A minibinder and its mutants against a bacterial HTH arsR-type protein

The target is a bacterial HTH arsR-type domain-containing protein, possibly a single domain of it: MTIEQLAASDEQRVRIFKALADPTRLQIIRTLKGSRTELNCGEIGERCEASKSNASYHFRTLREAGLILVRKEAQTKYIQLHYETFDTYLPGFLDSL

The starting design is a helical minibinder of 90 residues: SRERRRAMRRAIRALREALEAILEAGLITEEEVREMEEGLSRPSLYQAAFELIYRILRRLRRSRHPRAPELYERLRRAKREFIAAWEAQD

Predicted structure:
Amino acid sequence: MTIEQLAASDEQRVRIFKALADPTRLQIIRTLKGSRTELNCGEIGERCEASKSNASYHFRTLREAGLILVRKEAQTKYIQLHYETFDTYLPGFLDSL
Amino acid sequence: SRERRRAMRRAIRALREALEAILEAGLITEEEVREMEEGLSRPSLYQAAFELIYRILRRLRRSRHPRAPELYERLRRAKREFIAAWEAQD
């Protein structure tokens, strides 16, 4: 593994840890983990009691850390967990929530 | 879009083919195949499909079955195609 590869890997780890260091974003992840059906941003915001203005910031933070996937359909954004990121960087974490 | 729908159909076919191979190896059950087919039946259920794919990949990674490494890579590639099609914007 090169010096550049190590720096890039640590940068990704830092983004992930920063994204997880928030109670609302942890609750977003719990909500997604517990749902059998796909959820849109509005549904998640309601379940997590996040303000509308803060919800977009939370989703962007999670997406930029690679922890969620986003599909935009018309004016609606649907959210999924990006399981591979959790399995790669945080094995066992989703099970502990 | 027609392009996203075609990509989704290709990805679902690849997933089914990977799951058939895993079933033939005895590494998933008929019930898990039925659960996957239900999850893939419409977009509102894809969350269940995503979660099930993840469970199967974890099982394959931990398996000592001689075919598990190749089956893991087949399912992982199909999953990446499915995610890419799911994320595609019209």

The target site includes a loop at S35 to E38, strand residues such as L69, V70, R71 and Q80, and a helical surface where Y83 and L94 lie among the acidic E84, D87 and D95. The binder faces it mainly with helices 3 and 4. All structures and binding outcomes here are computed, not measured. Each replacement is made in the current lead, the best binder so far, beginning with the starting design.

What does W to F at position 86 do? It is predicted to weaken binding. In helix 4, W86 rests against target L69, V70, R71, Y78 and Q80, whereas the mutant cannot be placed reliably on the target. The smaller ring probably covers too little of this strand surface.

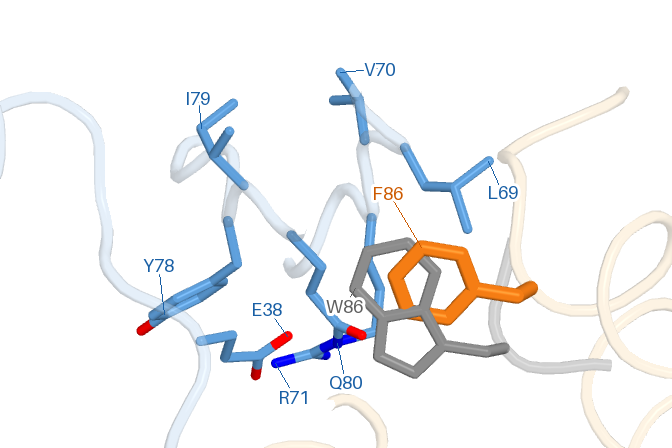
W to F at position 86, with the old side chain in gray, the new one in orange and target residues, including L69, V70, R71 and Q80, in blue. Each close-up shows one of several predicted models, with close polar atoms joined by dashes; some don't hold up in repeat predictions, and the text doesn't count them.

How does K to R at position 79 fare? It is a predicted gain and becomes the current lead. K79, in helix 4, forms a salt bridge with target E84, while R79 lies against E84 and pairs with target D87. Binder R61 loses its own bridge to D87, and binder Y54 gains contact with target L94. Arginine's broad charged tip may span this acidic patch better.

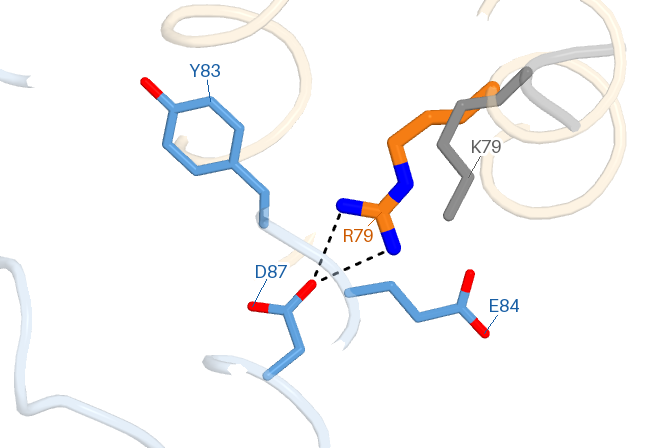
K to R at position 79, beside target Y83, E84 and D87.

What follows from R to D at position 61? Predicted binding is about the same, so the lead stays. R61, in helix 3, now hydrogen-bonds to the backbone of target D87, and aspartate makes no lasting contact. That bond appears dispensable.

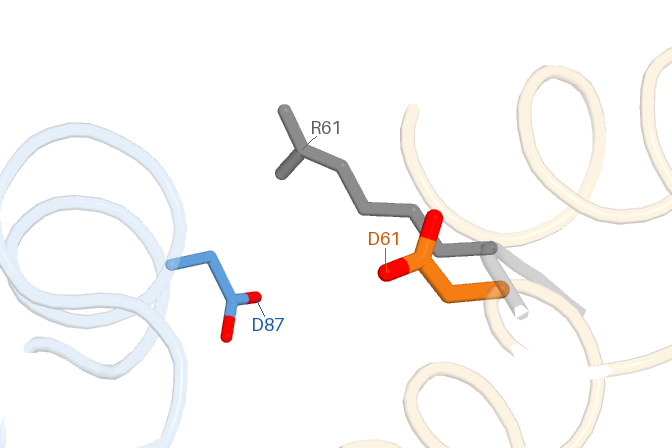
R to D at position 61, with target D87.

And E to Q at position 38 of the binder? The mutant performs much like the lead in silico and is not kept. This helix 2 glutamate only grazes target R36, so there seems little to lose when glutamine finds no stable partner.

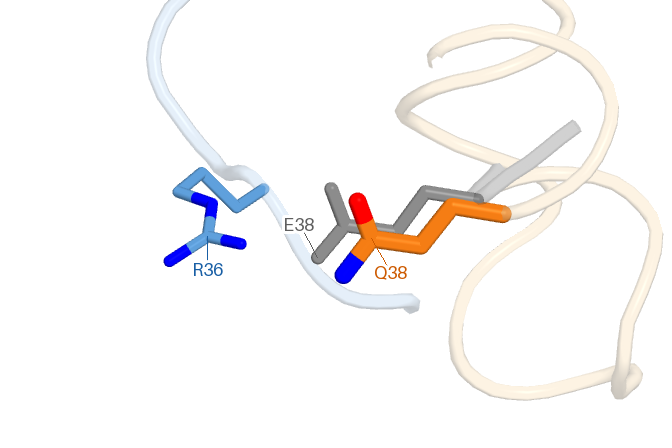
E to Q at binder position 38, with target R36.

What happens with Y to F at position 54? The mutant is expected to be a weaker binder. Y54, in helix 3, sits against target Y83, D87 and L94, and phenylalanine keeps Y83 and D87 but loses L94. The side chains differ only by a hydroxyl, which may add reach or help position the ring.

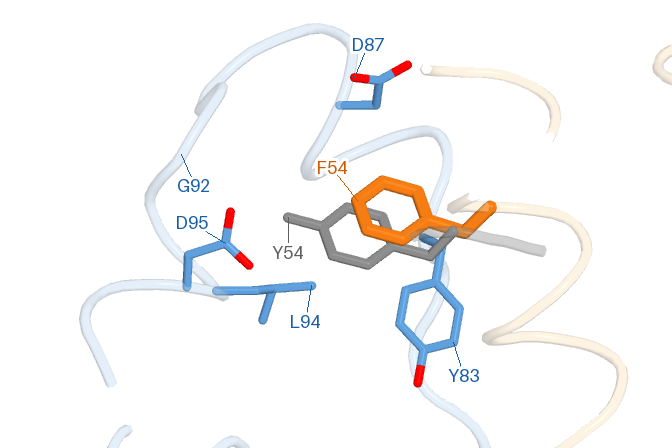
Y to F at position 54, among target Y83, D87, L94 and D95.

How does Q to Y at position 89 compare? No real change in binding is predicted, and glutamine stays. Q89, in the binder's terminal loop, brushes target K72, while tyrosine leans on target R71. The added contact brings no evident benefit.

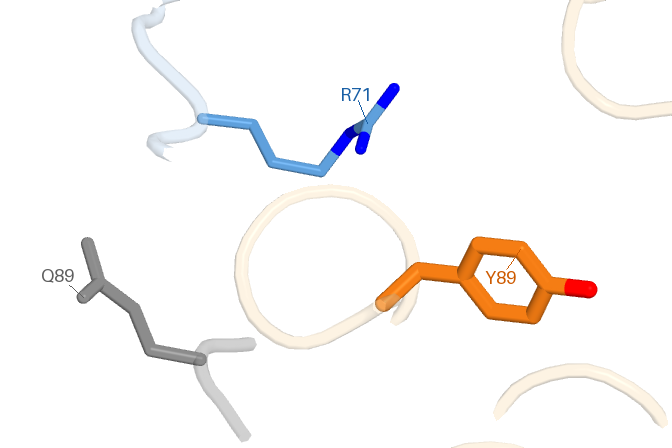
Q to Y at position 89 near target R71, with the old binder laid onto the new pose.

What comes of A to S at position 48? It is neutral in silico and is set aside. A48, in helix 3, has only glancing contact with target R36, whereas serine hydrogen-bonds to that residue's backbone. Such bonds replace ones to water, which may explain the even result.

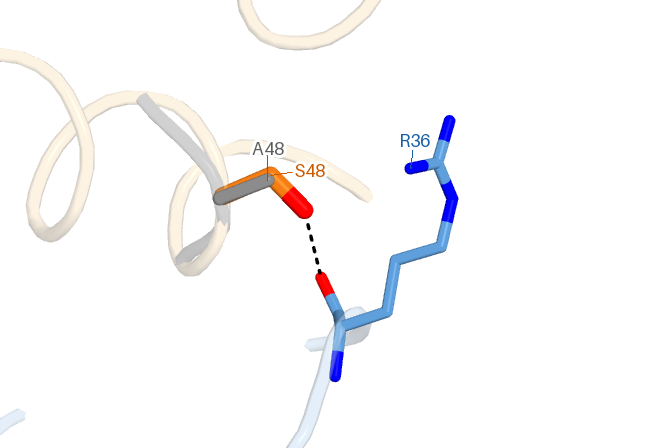
A to S at position 48, beside target R36.

Where does Y to R at position 54 rank? It underperforms the current lead in silico. Arginine keeps contact with target Y83 and L94 and adds a salt bridge to D95, but leaves D87 and comes near the target's positive K33. Binder Q47 gains a hydrogen bond to target Q80, and binder R79 now meets target Y83 and bridges to E84. Charge repulsion or the missing aromatic ring plausibly outweighs these additions.

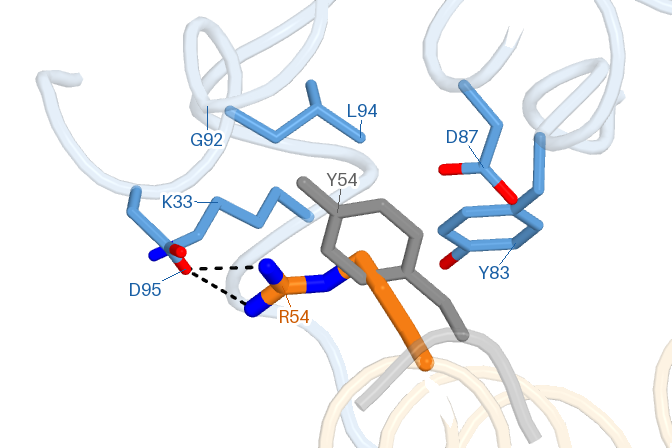
Y to R at position 54, with target K33, Y83, D87, L94 and D95.

What is the effect of S to M at position 44? Predicted binding holds level, and serine stays. Both versions of this helix 3 residue form a backbone-to-backbone hydrogen bond with target E38, and methionine also touches target T37. A main-chain bond presumably depends little on the side chain.

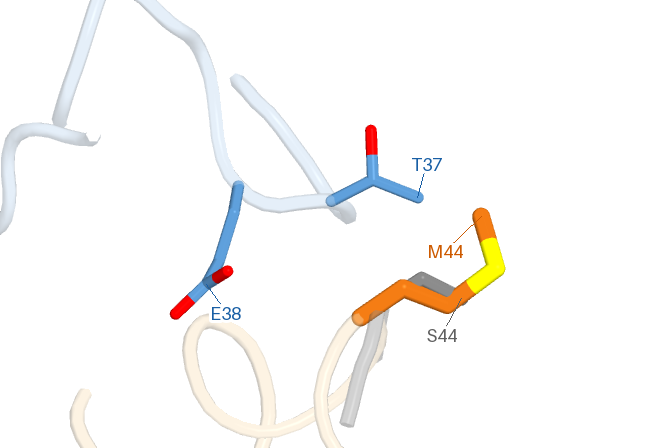
S to M at position 44, with target T37 and E38.

What about Y to V at position 54? This is a large predicted loss. Where tyrosine meets target Y83, D87 and L94, valine yields no trustworthy model of the complex. Short and branched, it probably cannot reach across that surface, and it is also less suited to a helix.

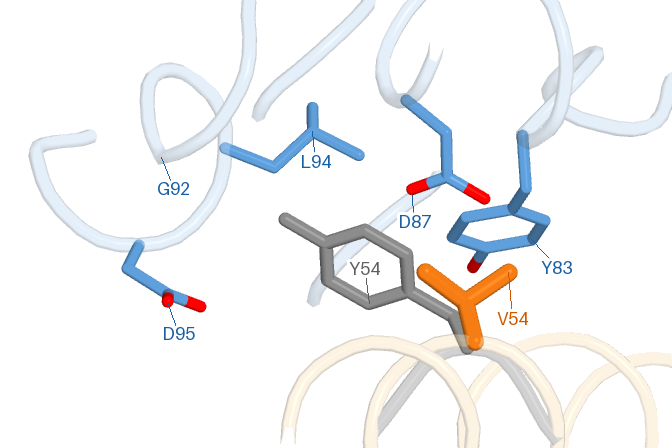
Y to V at position 54, with the mutant laid onto the earlier design's pose near target Y83, D87, L94 and D95.

How does Q to E at position 47 turn out? It is predicted to weaken binding greatly. Q47, in helix 3, hydrogen-bonds to target Y83 and the backbone of target L32 while nestling against R36, T37 and Q80. The mutant has no dependable bound pose. Glutamate has nearly the same shape but cannot donate a hydrogen bond, and its charge is probably costly to bury.

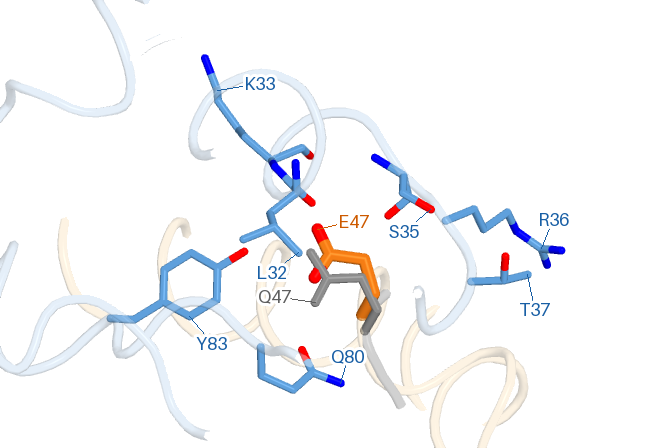
Q to E at position 47, with the mutant laid onto the earlier design's pose among target L32, R36, T37, Q80 and Y83.

What does Y to G at position 46 change? The mutant is predicted to bind more weakly. Y46 merely skims target Q80, glycine holds no contact, and binder A48 settles against target R36. These small shifts hardly explain the loss, though glycine may destabilize helix 3.

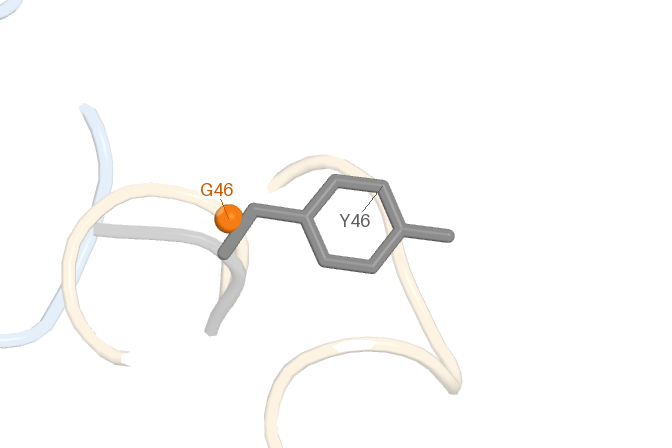
Y to G at position 46, with no target residue close enough to be drawn.

And W to M at position 86? The result is a predicted loss. In the current lead, W86 hydrogen-bonds to target E38 and covers target L69, V70, R71 and Q80. Methionine scarcely reaches Q80, and binder Q47 loses its hydrogen bond to target Y83. Like phenylalanine, it is hydrophobic but seems to lack the breadth needed here.

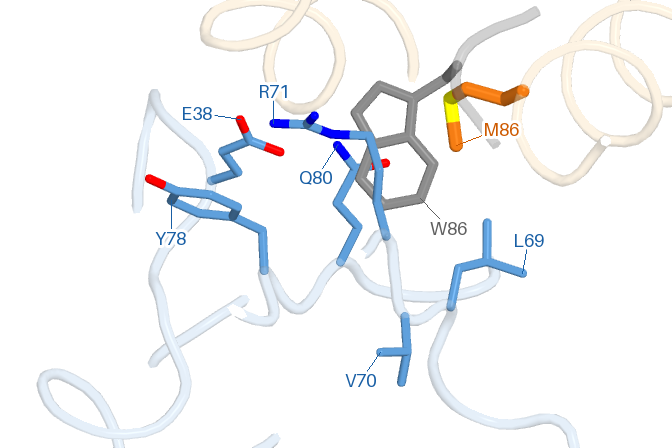
W to M at position 86, with target E38, L69, V70, R71 and Q80.

How does Q to M at position 89 fare? It is predicted to strengthen binding and is carried forward with R79. Glutamine's faint contact with target K72 gives way to methionine lying along target R71. Tyrosine also reaches R71, without a gain, so that contact alone does not explain the result. A flexible side chain may simply fit more easily.

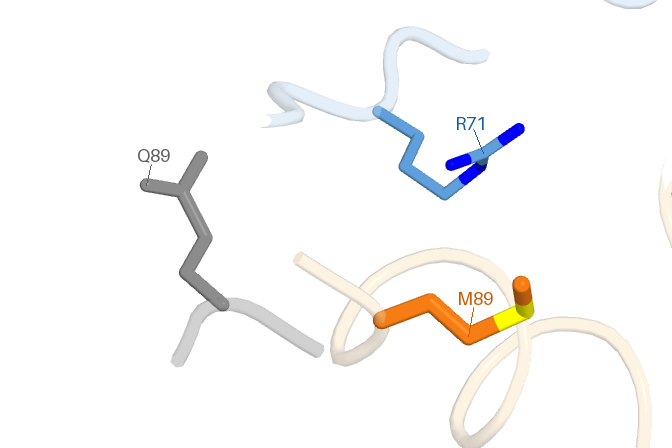
Q to M at position 89 near target R71, with the old binder laid onto the new pose.

What happens with I to A at position 83? The mutant is expected to be a far stronger binder and becomes the current lead. I83, in helix 4, presses against target L69, which alanine only just reaches. Elsewhere, binder Q47 gains a hydrogen bond to target Q80, Y54 meets target D95, and W86 extends to target I79. Removing bulk probably lets both helices seat more closely.

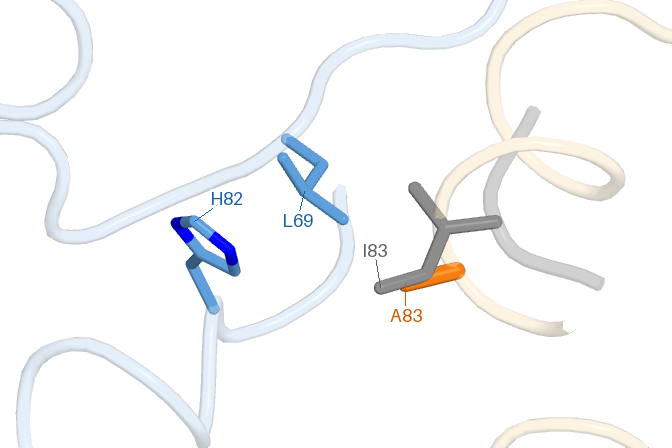
I to A at position 83, with target L69 and H82.

What follows from R to E at position 80? Predicted binding is essentially unchanged, and the lead stands. R80, in helix 4, forms a salt bridge with target E84. Glutamate sits against E84 despite their like charges and hydrogen-bonds to target H82, which may offset the repulsion.

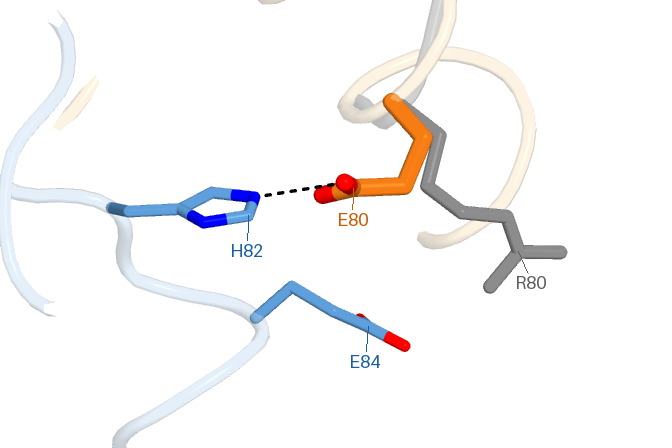
R to E at position 80, with target H82 and E84.

Where does L to A at position 45 rank? It roughly ties the lead in silico and is not adopted. L45, in helix 3, lightly touches target R36 and T37, and alanine has no steady partner. Binder E87 gains a hydrogen bond to the backbone of target V70, while binder E38 and Q47 lose contacts with target R36. These changes may cancel out.

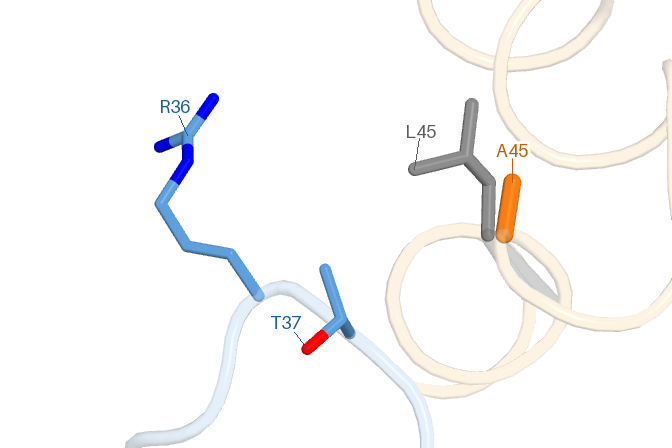
L to A at position 45, near target R36 and T37.

What comes of R to K at position 80? The mutant is expected to bind about as well, so arginine stays. The salt bridge to target E84 fades to a marginal contact, and binder E38 loses its bridge to target R36. Together with the glutamate mutant, this suggests the bridge from position 80 contributes little.

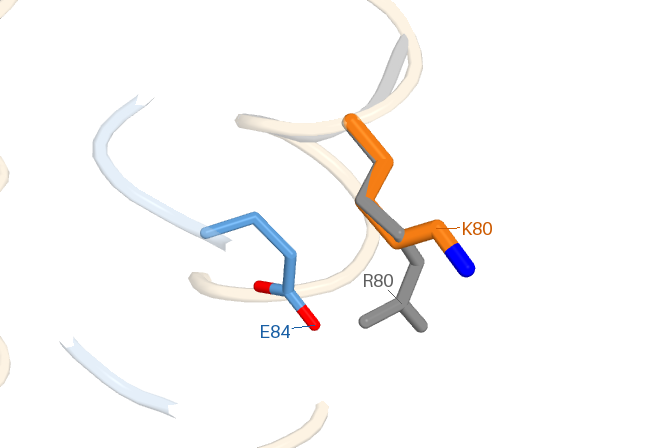
R to K at position 80, beside target E84.

What does F to H at position 50 do? It gives neither a predicted gain nor a loss, and phenylalanine stays. F50, in helix 3, rests on target Q80 and Y83, while histidine keeps Y83 and hydrogen-bonds to Q80. Binder Q47 loses its bonds to target Q80 and the S35 backbone, and binder E38 its bridge to target R36. The new bond and retained ring may compensate.

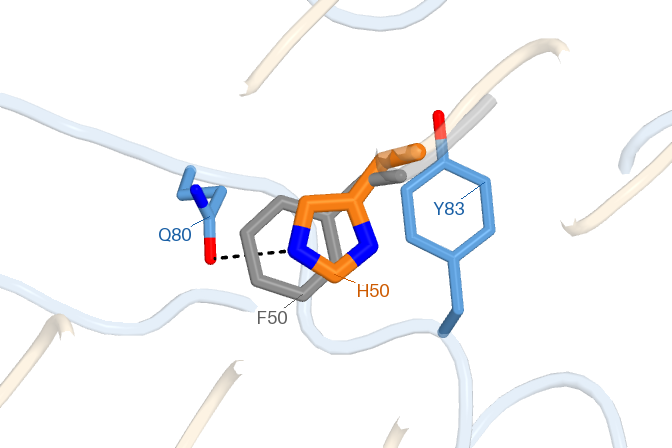
F to H at position 50, with target Q80 and Y83.

Which design is best overall? It combines K to R at position 79, I to A at position 83 and Q to M at position 89. Its interface is modelled with confidence, and it is predicted to bind far more tightly than the start.

Its sequence is: SRERRRAMRRAIRALREALEAILEAGLITEEEVREMEEGLSRPSLYQAAFELIYRILRRLRRSRHPRAPELYERLRRARREFAAAWEAMD

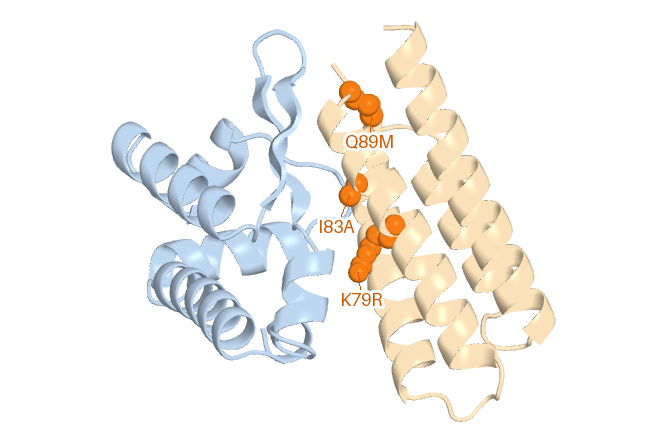
The whole final complex, with the target in pale blue, the binder in pale orange and the side chains that differ from the start as orange spheres.

What does this target want from a binder? The predictions favor an interface carried by binder Q47, Y54 and W86. Position 47 calls for a neutral amide that can hydrogen-bond to the target backbone at L32 and S35. Position 54 favors a ring with a hydroxyl against target Y83, D87, L94 and D95, and position 86 a broad aromatic across the target's strands. Around these, the models prefer a small residue at 83, arginine at 79 facing target E84 and D87, and methionine at 89 beside target R71.

The predictions argue against shrinking Y54 or W86, putting glutamate at 47 or arginine at 54, crowding position 83, and placing glycine at 46. Binder positions 38, 44, 45, 48, 50, 61 and 80 tolerate the replacements tried. Overall, close seating of the main side chains appears to matter more to predicted binding than an extra hydrogen bond or salt bridge.